Interviewer: The target is a DUF2249 domain-containing protein from Oceanospirillales, possibly just one domain of it: MAAIELDLSELEPPQPWEQVVEQLPRLNQGDWLQLWHHRDPIPLWGLLDRLQLQYRCLARETLSPALAATLGNPPSRARYWVLVWNPADPVVAEQCLALLSR

The starting design is an 81-residue minibinder: MEEKLSEEEAIEALLELLKEIAKARKYGFKPEDMDIVLDEIVKFYLRSKEDKKDSEEAEKLFVEILKELGKLMYFVGWEPF

Backbone model:
Amino acid sequence: MAAIELDLSELEPPQPWEQVVEQLPRLNQGDWLQLWHHRDPIPLWGLLDRLQLQYRCLARETLSPALAATLGNPPSRARYWVLVWNPADPVVAEQCLALLSR
Amino acid sequence: MEEKLSEEEAIEALLELLKEIAKARKYGFKPEDMDIVLDEIVKFYLRSKEDKKDSEEAEKLFVEILKELGKLMYFVGWEPF
């Protein structure tokens, strides 16, 4: 059970999409996903909805000070942070929701 | 007997559908074109997962199809991130 952290902000399309989809099977194995990117990954939401995954996308400037301290230094080009988890895993879901409430 | 498409054959048929959609792109890429394709890919995946087969092969194939979808999105002008 671990966070999968991806910095997509230096990648060229379609590589950001490819990196994310490569990790999706691990969300059924007790892991969860954290992404940094320079723009809103709008094409991702339809996929995640259909896979019955939950997610939150936060603009970098909206991160609370407590959450920002927990996440550390964002990549220099990142403008968005994304958290993705499987709500069918109650332990992971509890951890992700606790993280978001900071 | 039976003619249940193999998982690989069903995936290949879906990839050909994606290519036909990309060829029809002369009218512009539309979000609903992607919704149709995504519905079919995910429906296939969820059905495979519930059938409780050894899912490792199904998951690898699902990832490969999604990667091909990303390439098609890029070629039709909708940059996936």
């Amino acid at each position: 059970m671990a966070a999968i952290e991806l910095d997509l902000s230096e990648l060229e399309p379609p590589q950001p999409w490819e990196q994310v989809v490569e990790q999706l099977p691990r969300l059924n194995q007790g892991d969860w996903l954290q992404l940094w990117h320079h723009r809103d990954p709008i094409p991702l939401w339809g996929l995640l909805d259909r896979l019955q995954l939950q997610y939150r996308c936060l603009a970098r400037e909206t991160l609370s000070p407590a959450l920002a301290a927990t996440l550390g230094n964002p990549p220099s080009r990142a403008r968005y942070w994304v958290l993705v988890w499987n709500p069918a895993d109650p332990v992971v879901a509890e951890q992700c929701l606790a993280l978001l409430s900071r | 007997m039976e003619e249940k498409l193999s998982e690989e054959e069903a995936i290949e048929a879906l990839l050909e559908l994606l290519k036909e959609i990309a060829k029809a792109r002369k009218y512009g890429f539309k979000p609903e074109d992607m919704d149709i394709v995504l519905d079919e890919i995910v429906k296939f995946y969820l059905r495979s997962k519930e059938d409780k087969k050894d899912s490792e092969e199904a998951e690898k194939l699902f990832v490969e199809i999604l990667k091909e979808l990303g390439k098609l999105m890029y070629f039709v002008g909708w940059e996936p991130f």

How does it sit?

Designer: All structures and binding effects here come from prediction, not laboratory measurement. The binder's second helix lies against target L47, R50 and L51, and its third runs along target P13 to P25. Its last residue, F81, nestles among target L8, P16, W17, V20, H37, P41, P43 and L44. Each candidate is compared with the parent, the best design so far.

Interviewer: Take the binder substitutions V42→S and E79→D. V42 touches target R50 and L51; E79 touches P13 and forms a salt bridge with R39. Do they help or hurt?

Designer: They help, in the prediction, and this candidate becomes the parent. S42 keeps only R50, D79 keeps the salt bridge, and binder Y45 gains target L24 and N28. Smaller side chains may let the binder settle differently, though neither substitution can be credited alone.

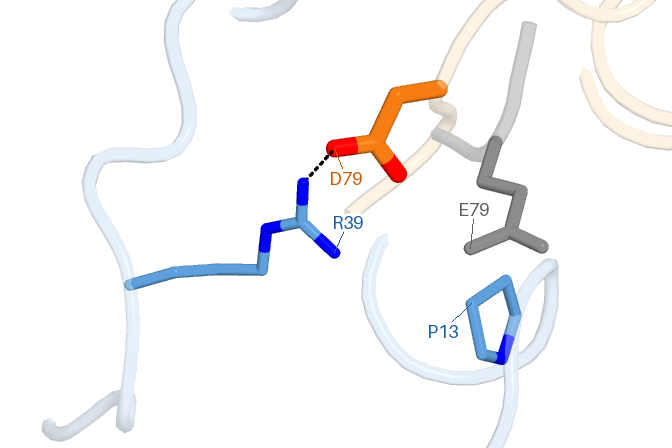
E79→D beside target P13 and R39, with the old side chain gray, the new one orange and target residues blue. These views use one predicted model apiece and draw its polar contacts as dashes; some don't hold up in repeat predictions, and the text doesn't count them.

Interviewer: Neither E8 nor I11, in the first helix, has a steady target contact. Are E8→K and I11→L an improvement or a regression?

Designer: A predicted improvement, and both carry forward into the new parent. Neither new residue engages the target. Binder K49 gains a hydrogen bond to target N28 and F62 regains L51, while Y45 gives up its recent gains. Any effect is presumably indirect.

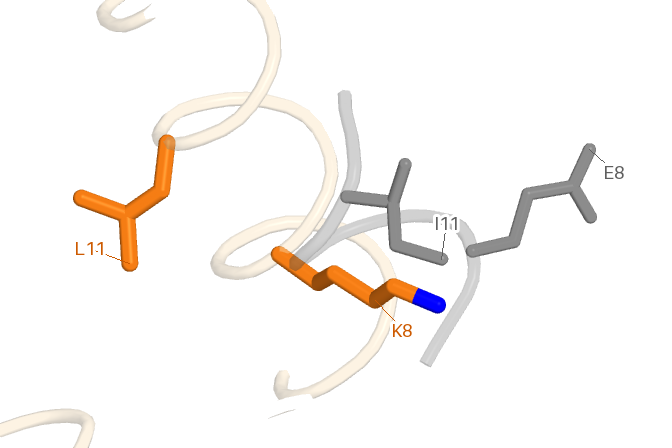
E8→K and I11→L, with the old binder laid onto the new pose and no target residue close enough to draw.

Interviewer: S42 rests against target R50, and K71 grazes P14 and E18. What would you anticipate from S42→L with K71→F?

Designer: A steep decline in predicted binding, so the parent stays. Both new residues only skim the target, and binder L46 loses L51 and Q52. Leucine may be too bulky here for the second helix to sit closely.

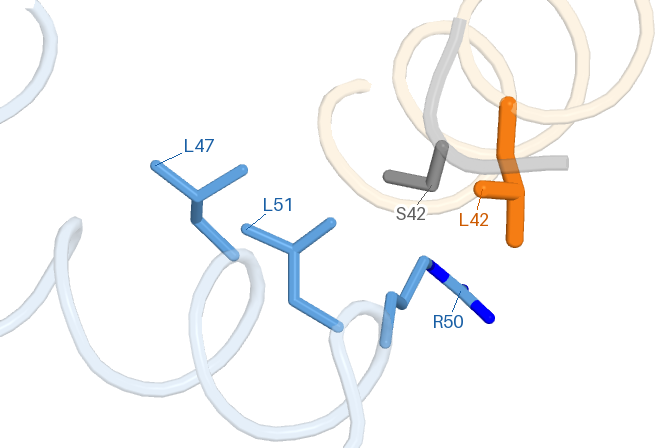
S42→L near target L47, R50 and L51.

Interviewer: L38 leans on target R50, and F81 fills its pocket, with a backbone hydrogen bond to H37. Would L38→D and F81→W help or hurt?

Designer: The model says they hurt badly. D38 adds a salt bridge to R50, and W81 keeps the pocket contacts and adds P43. But binder K49, F62 and V63 each lose an interaction, so the local gains may come at the expense of overall fit.

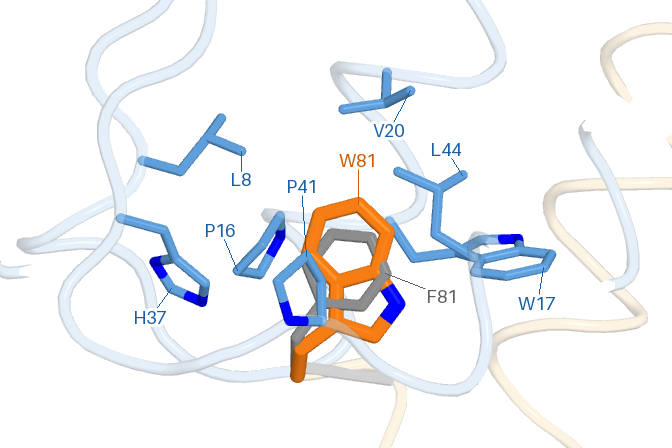
F81→W among target L8, P16, W17, V20, H37, P41 and L44.

Interviewer: Now pair F81→W with E59→D, where E59 touches target P25. Improvement or regression?

Designer: A predicted regression. D59 still reaches P25 and W81 adds R39 and P43, but binder K49 loses its hydrogen bond to N28. Tryptophan may be oversized for the pocket, though it never appears alone.

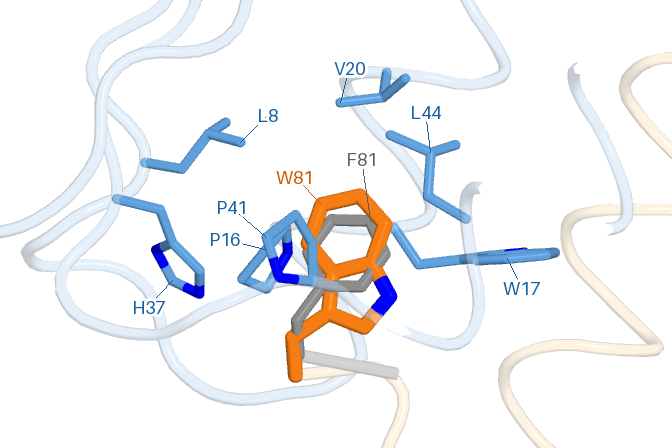
F81→W in the pocket around target P16, W17 and H37.

Interviewer: K67 touches target E18 and forms a salt bridge with E22. What do you expect from K67→N together with F81→R in the pocket?

Designer: Weaker modelled binding. N67 hydrogen-bonds to E22, while R81 leaves the pocket for target I42 and binder D79 loses its salt bridge. A largely nonpolar pocket probably cannot accommodate that charge.

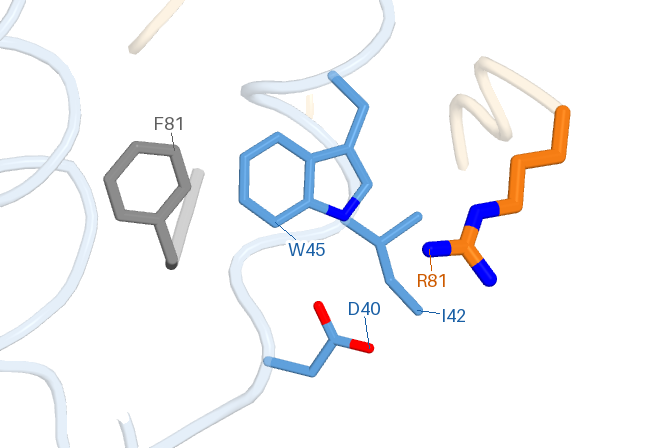
F81→R near target D40, I42 and W45, with the old binder laid onto the new pose.

Interviewer: K71→W enlarges a residue that only brushes target P14 and E18, and F81→E replaces the pocket's ring. Help or hurt?

Designer: They are predicted to hurt. W71 settles against P14 and hydrogen-bonds to E18. E81 pairs with target R39 but lets go of L8, P16, W17, V20 and L44. The salt bridge seems poor compensation for that hydrophobic burial.

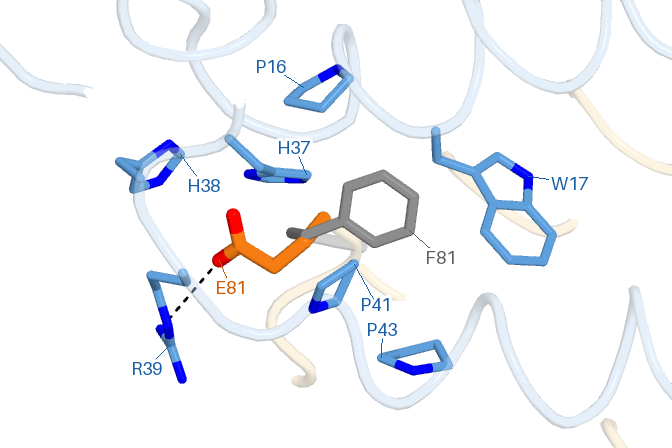
F81→E near target W17, H37, R39 and P41.

Interviewer: D35 forms a salt bridge with target R50, and G70 lies just within reach of P14 and W17. Do D35→E and G70→F improve on the parent?

Designer: No, the prediction is a large regression. E35 keeps the bridge and F70 meets W17 and V21, but binder L66 loses its backbone hydrogen bond to W17, and M73 loses W17 too. The ring may wedge into space that glycine leaves for the target.

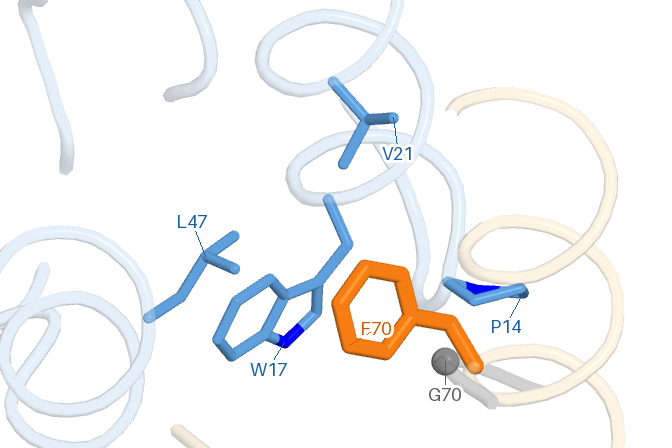
G70→F beside target P14, W17, V21 and L47.

Interviewer: And what would you anticipate from G70→F, again beside target W17, with F81→S in the pocket?

Designer: A sharp computed decline. F70 reaches W17, V21 and L47, while S81 makes only glancing contacts. The same L66 and M73 interactions vanish, which points to crowding by F70, and serine is probably too small for the pocket.

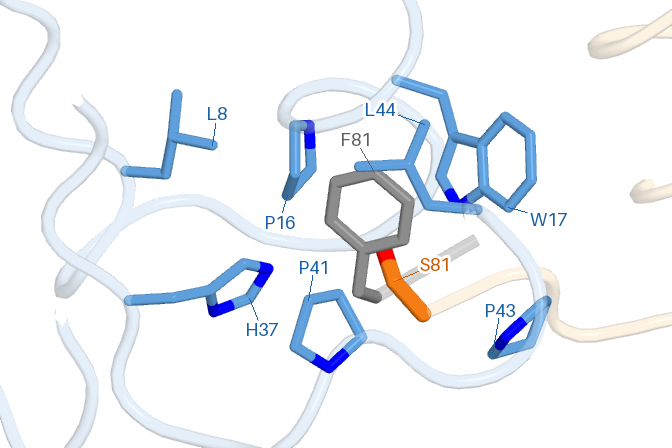
F81→S near target L8, P16, W17, H37 and L44.

Interviewer: V63 touches target V21 and E22, and D79 pairs with R39. Would V63→W and D79→W help or hurt?

Designer: They hurt predicted binding severely. W63 meets V21, L24 and P25, and W79 lies against P13 and R39 with no salt bridge. Binder L46, K49 and E59 lose contacts, suggesting that the added bulk displaces the helices.

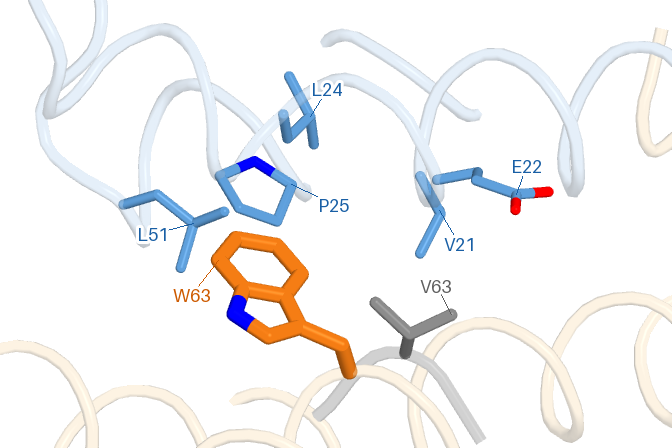
V63→W near target V21, E22, L24, P25 and L51.

Interviewer: S42 sits against target R50, and E59 against P25. Is S42→I with E59→W an improvement or a regression?

Designer: A large regression in the model. I42 adds L51 and W59 keeps P25, but binder K49 loses its N28 hydrogen bond and V63 loses V21. Alongside the valine and leucine results, this suggests position 42 prefers something small, though partner substitutions blur each comparison.

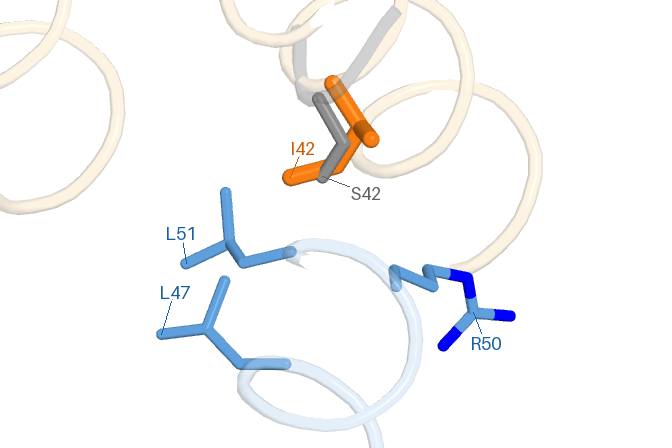
S42→I near target L47, R50 and L51.

Interviewer: What do you anticipate from L38→E and K67→V? L38 touches target R50, while K67 touches E18 and pairs with E22.

Designer: Essentially no predicted change, so the parent stays. E38 gains a salt bridge with R50, V67 keeps only E18, and binder K49's hydrogen bond goes. Gains and losses may cancel, or both positions may tolerate these particular swaps.

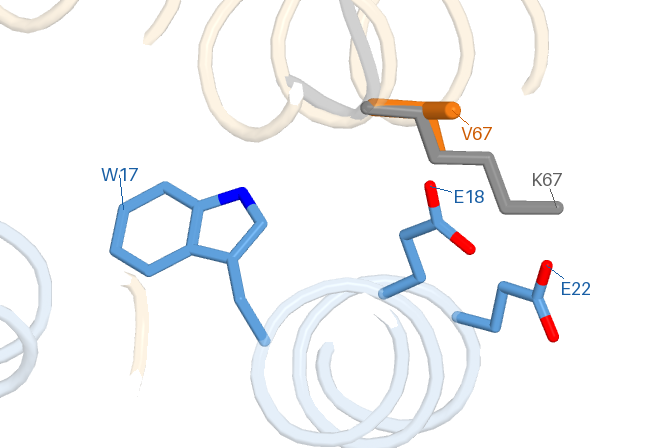
K67→V near target W17, E18 and E22.

Interviewer: F62 contacts target L24, P25 and L51, and M73 contacts W17 and P43. Do F62→Y and M73→L help or hurt?

Designer: They hurt, according to the prediction. Y62 retains only P25, and L73 has no lasting contact. The hydroxyl may suit that nonpolar patch poorly, and branched leucine may lack methionine's reach.

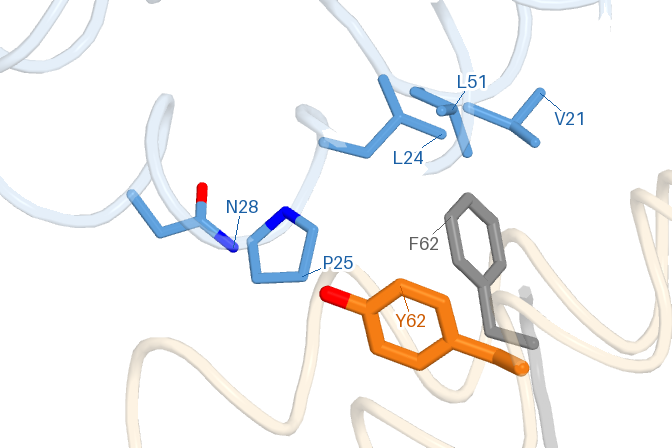
F62→Y near target V21, L24, P25, N28 and L51.

Interviewer: L66 touches target V21 and L47 and has that backbone hydrogen bond to W17; K71 skims P14 and E18. Are L66→P and K71→N an improvement or a regression?

Designer: A major predicted regression. N71 stays peripheral. P66 keeps the hydrogen bond and V21 but loses L47, and binder L46 and V63 lose contacts too. Proline probably strains the third helix.

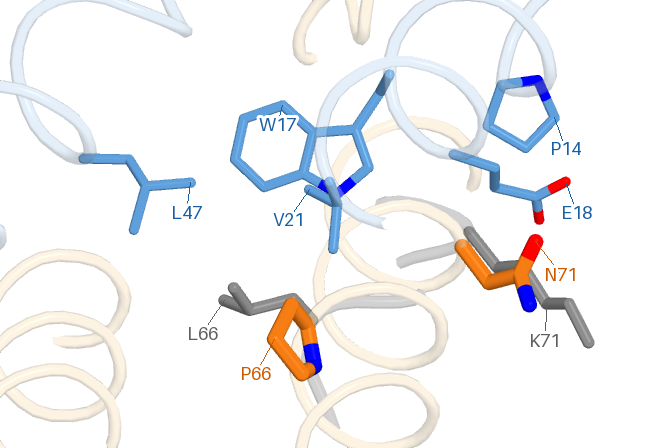
L66→P and K71→N near target P14, W17, E18, V21 and L47.

Interviewer: L38 touches target R50; Y45 touches P25 and L51 and hydrogen-bonds to N28. What would you expect from L38→W with Y45→F?

Designer: A decline in computed binding. W38 adds L47, and F45 shifts toward L24 and L53, now bonding to N28 through the backbone. Binder L46 and F62 both lose L51, so the rearrangement may cost more than it adds.

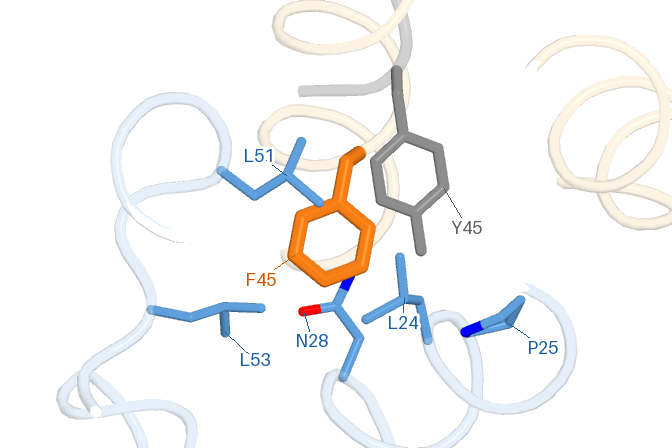
Y45→F among target L24, P25, N28, L51 and L53.

Interviewer: Y74 lies against target P13 and P14. Would Y74→D help or hurt, combined with L38→P beside R50?

Designer: The pair is predicted to hurt greatly. D74 still meets both prolines, but P38 scarcely reaches R50, and binder Y45 and K49 lose their hydrogen bonds to N28. Proline may distort the second helix, and aspartate offers the target's prolines no aromatic face.

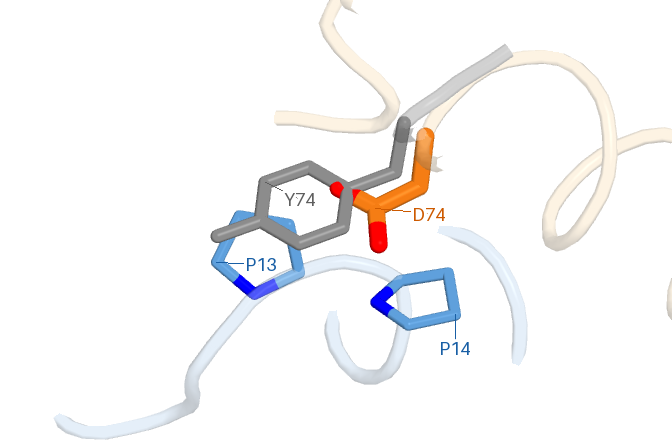
Y74→D beside target P13 and P14.

Interviewer: D35 pairs with target R50, and Y45 engages P25, N28 and L51. Is D35→E with Y45→N better or worse than the parent?

Designer: Worse, in the model. E35 keeps the bridge and adds a backbone hydrogen bond, but N45 has no steady contact, and binder K49 loses N28. Asparagine looks too short to span the gap.

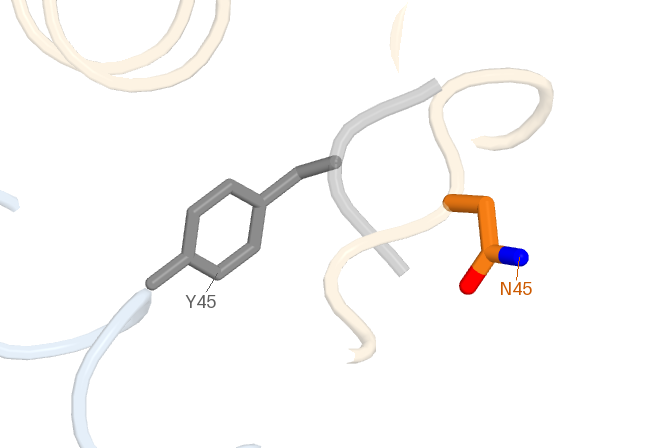
Y45→N, with the old binder laid onto the new pose and no target residue close enough to draw.

Interviewer: L66 engages target W17, V21 and L47, and K71 brushes P14 and E18. What do you anticipate from L66→W and K71→Y?

Designer: A predicted decline. Y71 only grazes P14. W66 adds L24 and L51, but binder F62 loses P25 and L51, and V63 loses V21. The tryptophan apparently competes with its own neighbors for space.

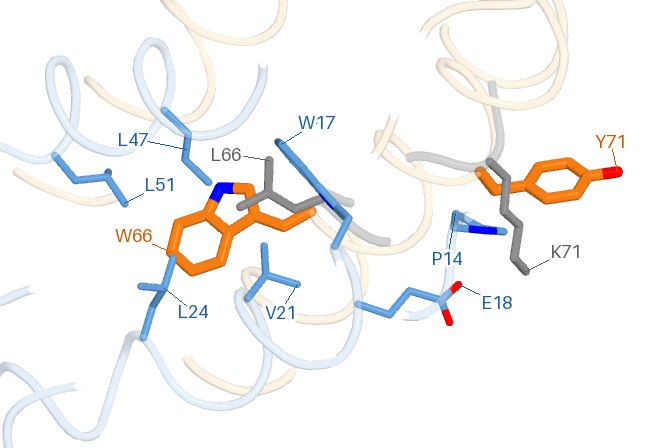
L66→W and K71→Y near target P14, W17, V21, L24, L47 and L51.

Interviewer: Which design comes out best overall?

Designer: The one carrying E8→K, I11→L, V42→S and E79→D, predicted to bind far better than the start, with a confidently modelled interface: MEEKLSEKEALEALLELLKEIAKARKYGFKPEDMDIVLDEISKFYLRSKEDKKDSEEAEKLFVEILKELGKLMYFVGWDPF

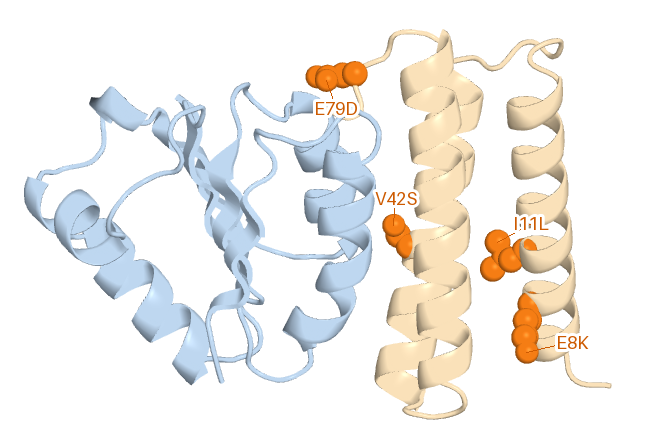
The final complex, with the target pale blue, the binder pale orange and side chains that differ from the start as orange spheres.

Interviewer: So what does this target want from a binder?

Designer: The predictions favor phenylalanine at binder position 81, in the pocket beside target W17 and H37. They favor hydrophobic F62, V63, L66 and M73 against the surface around target W17, V21 and L51, with glycine at 70 leaving room. Aromatic Y74 covers target P13 and P14, while Y45 and K49 hydrogen-bond to N28. Acidic D35 and D39 face target R50, with a small serine at 42 nearby, and D79 faces R39. K67 pairs with target E22, though that bridge looks replaceable.

Substitutions come in pairs, so individual blame is inferred. Still, the predictions argue against charged, tiny or oversized residues at 81, extra bulk at 42, 63, 66 and 70, and proline within the contacting helices. A side chain that gains contacts often does so while its neighbors lose theirs.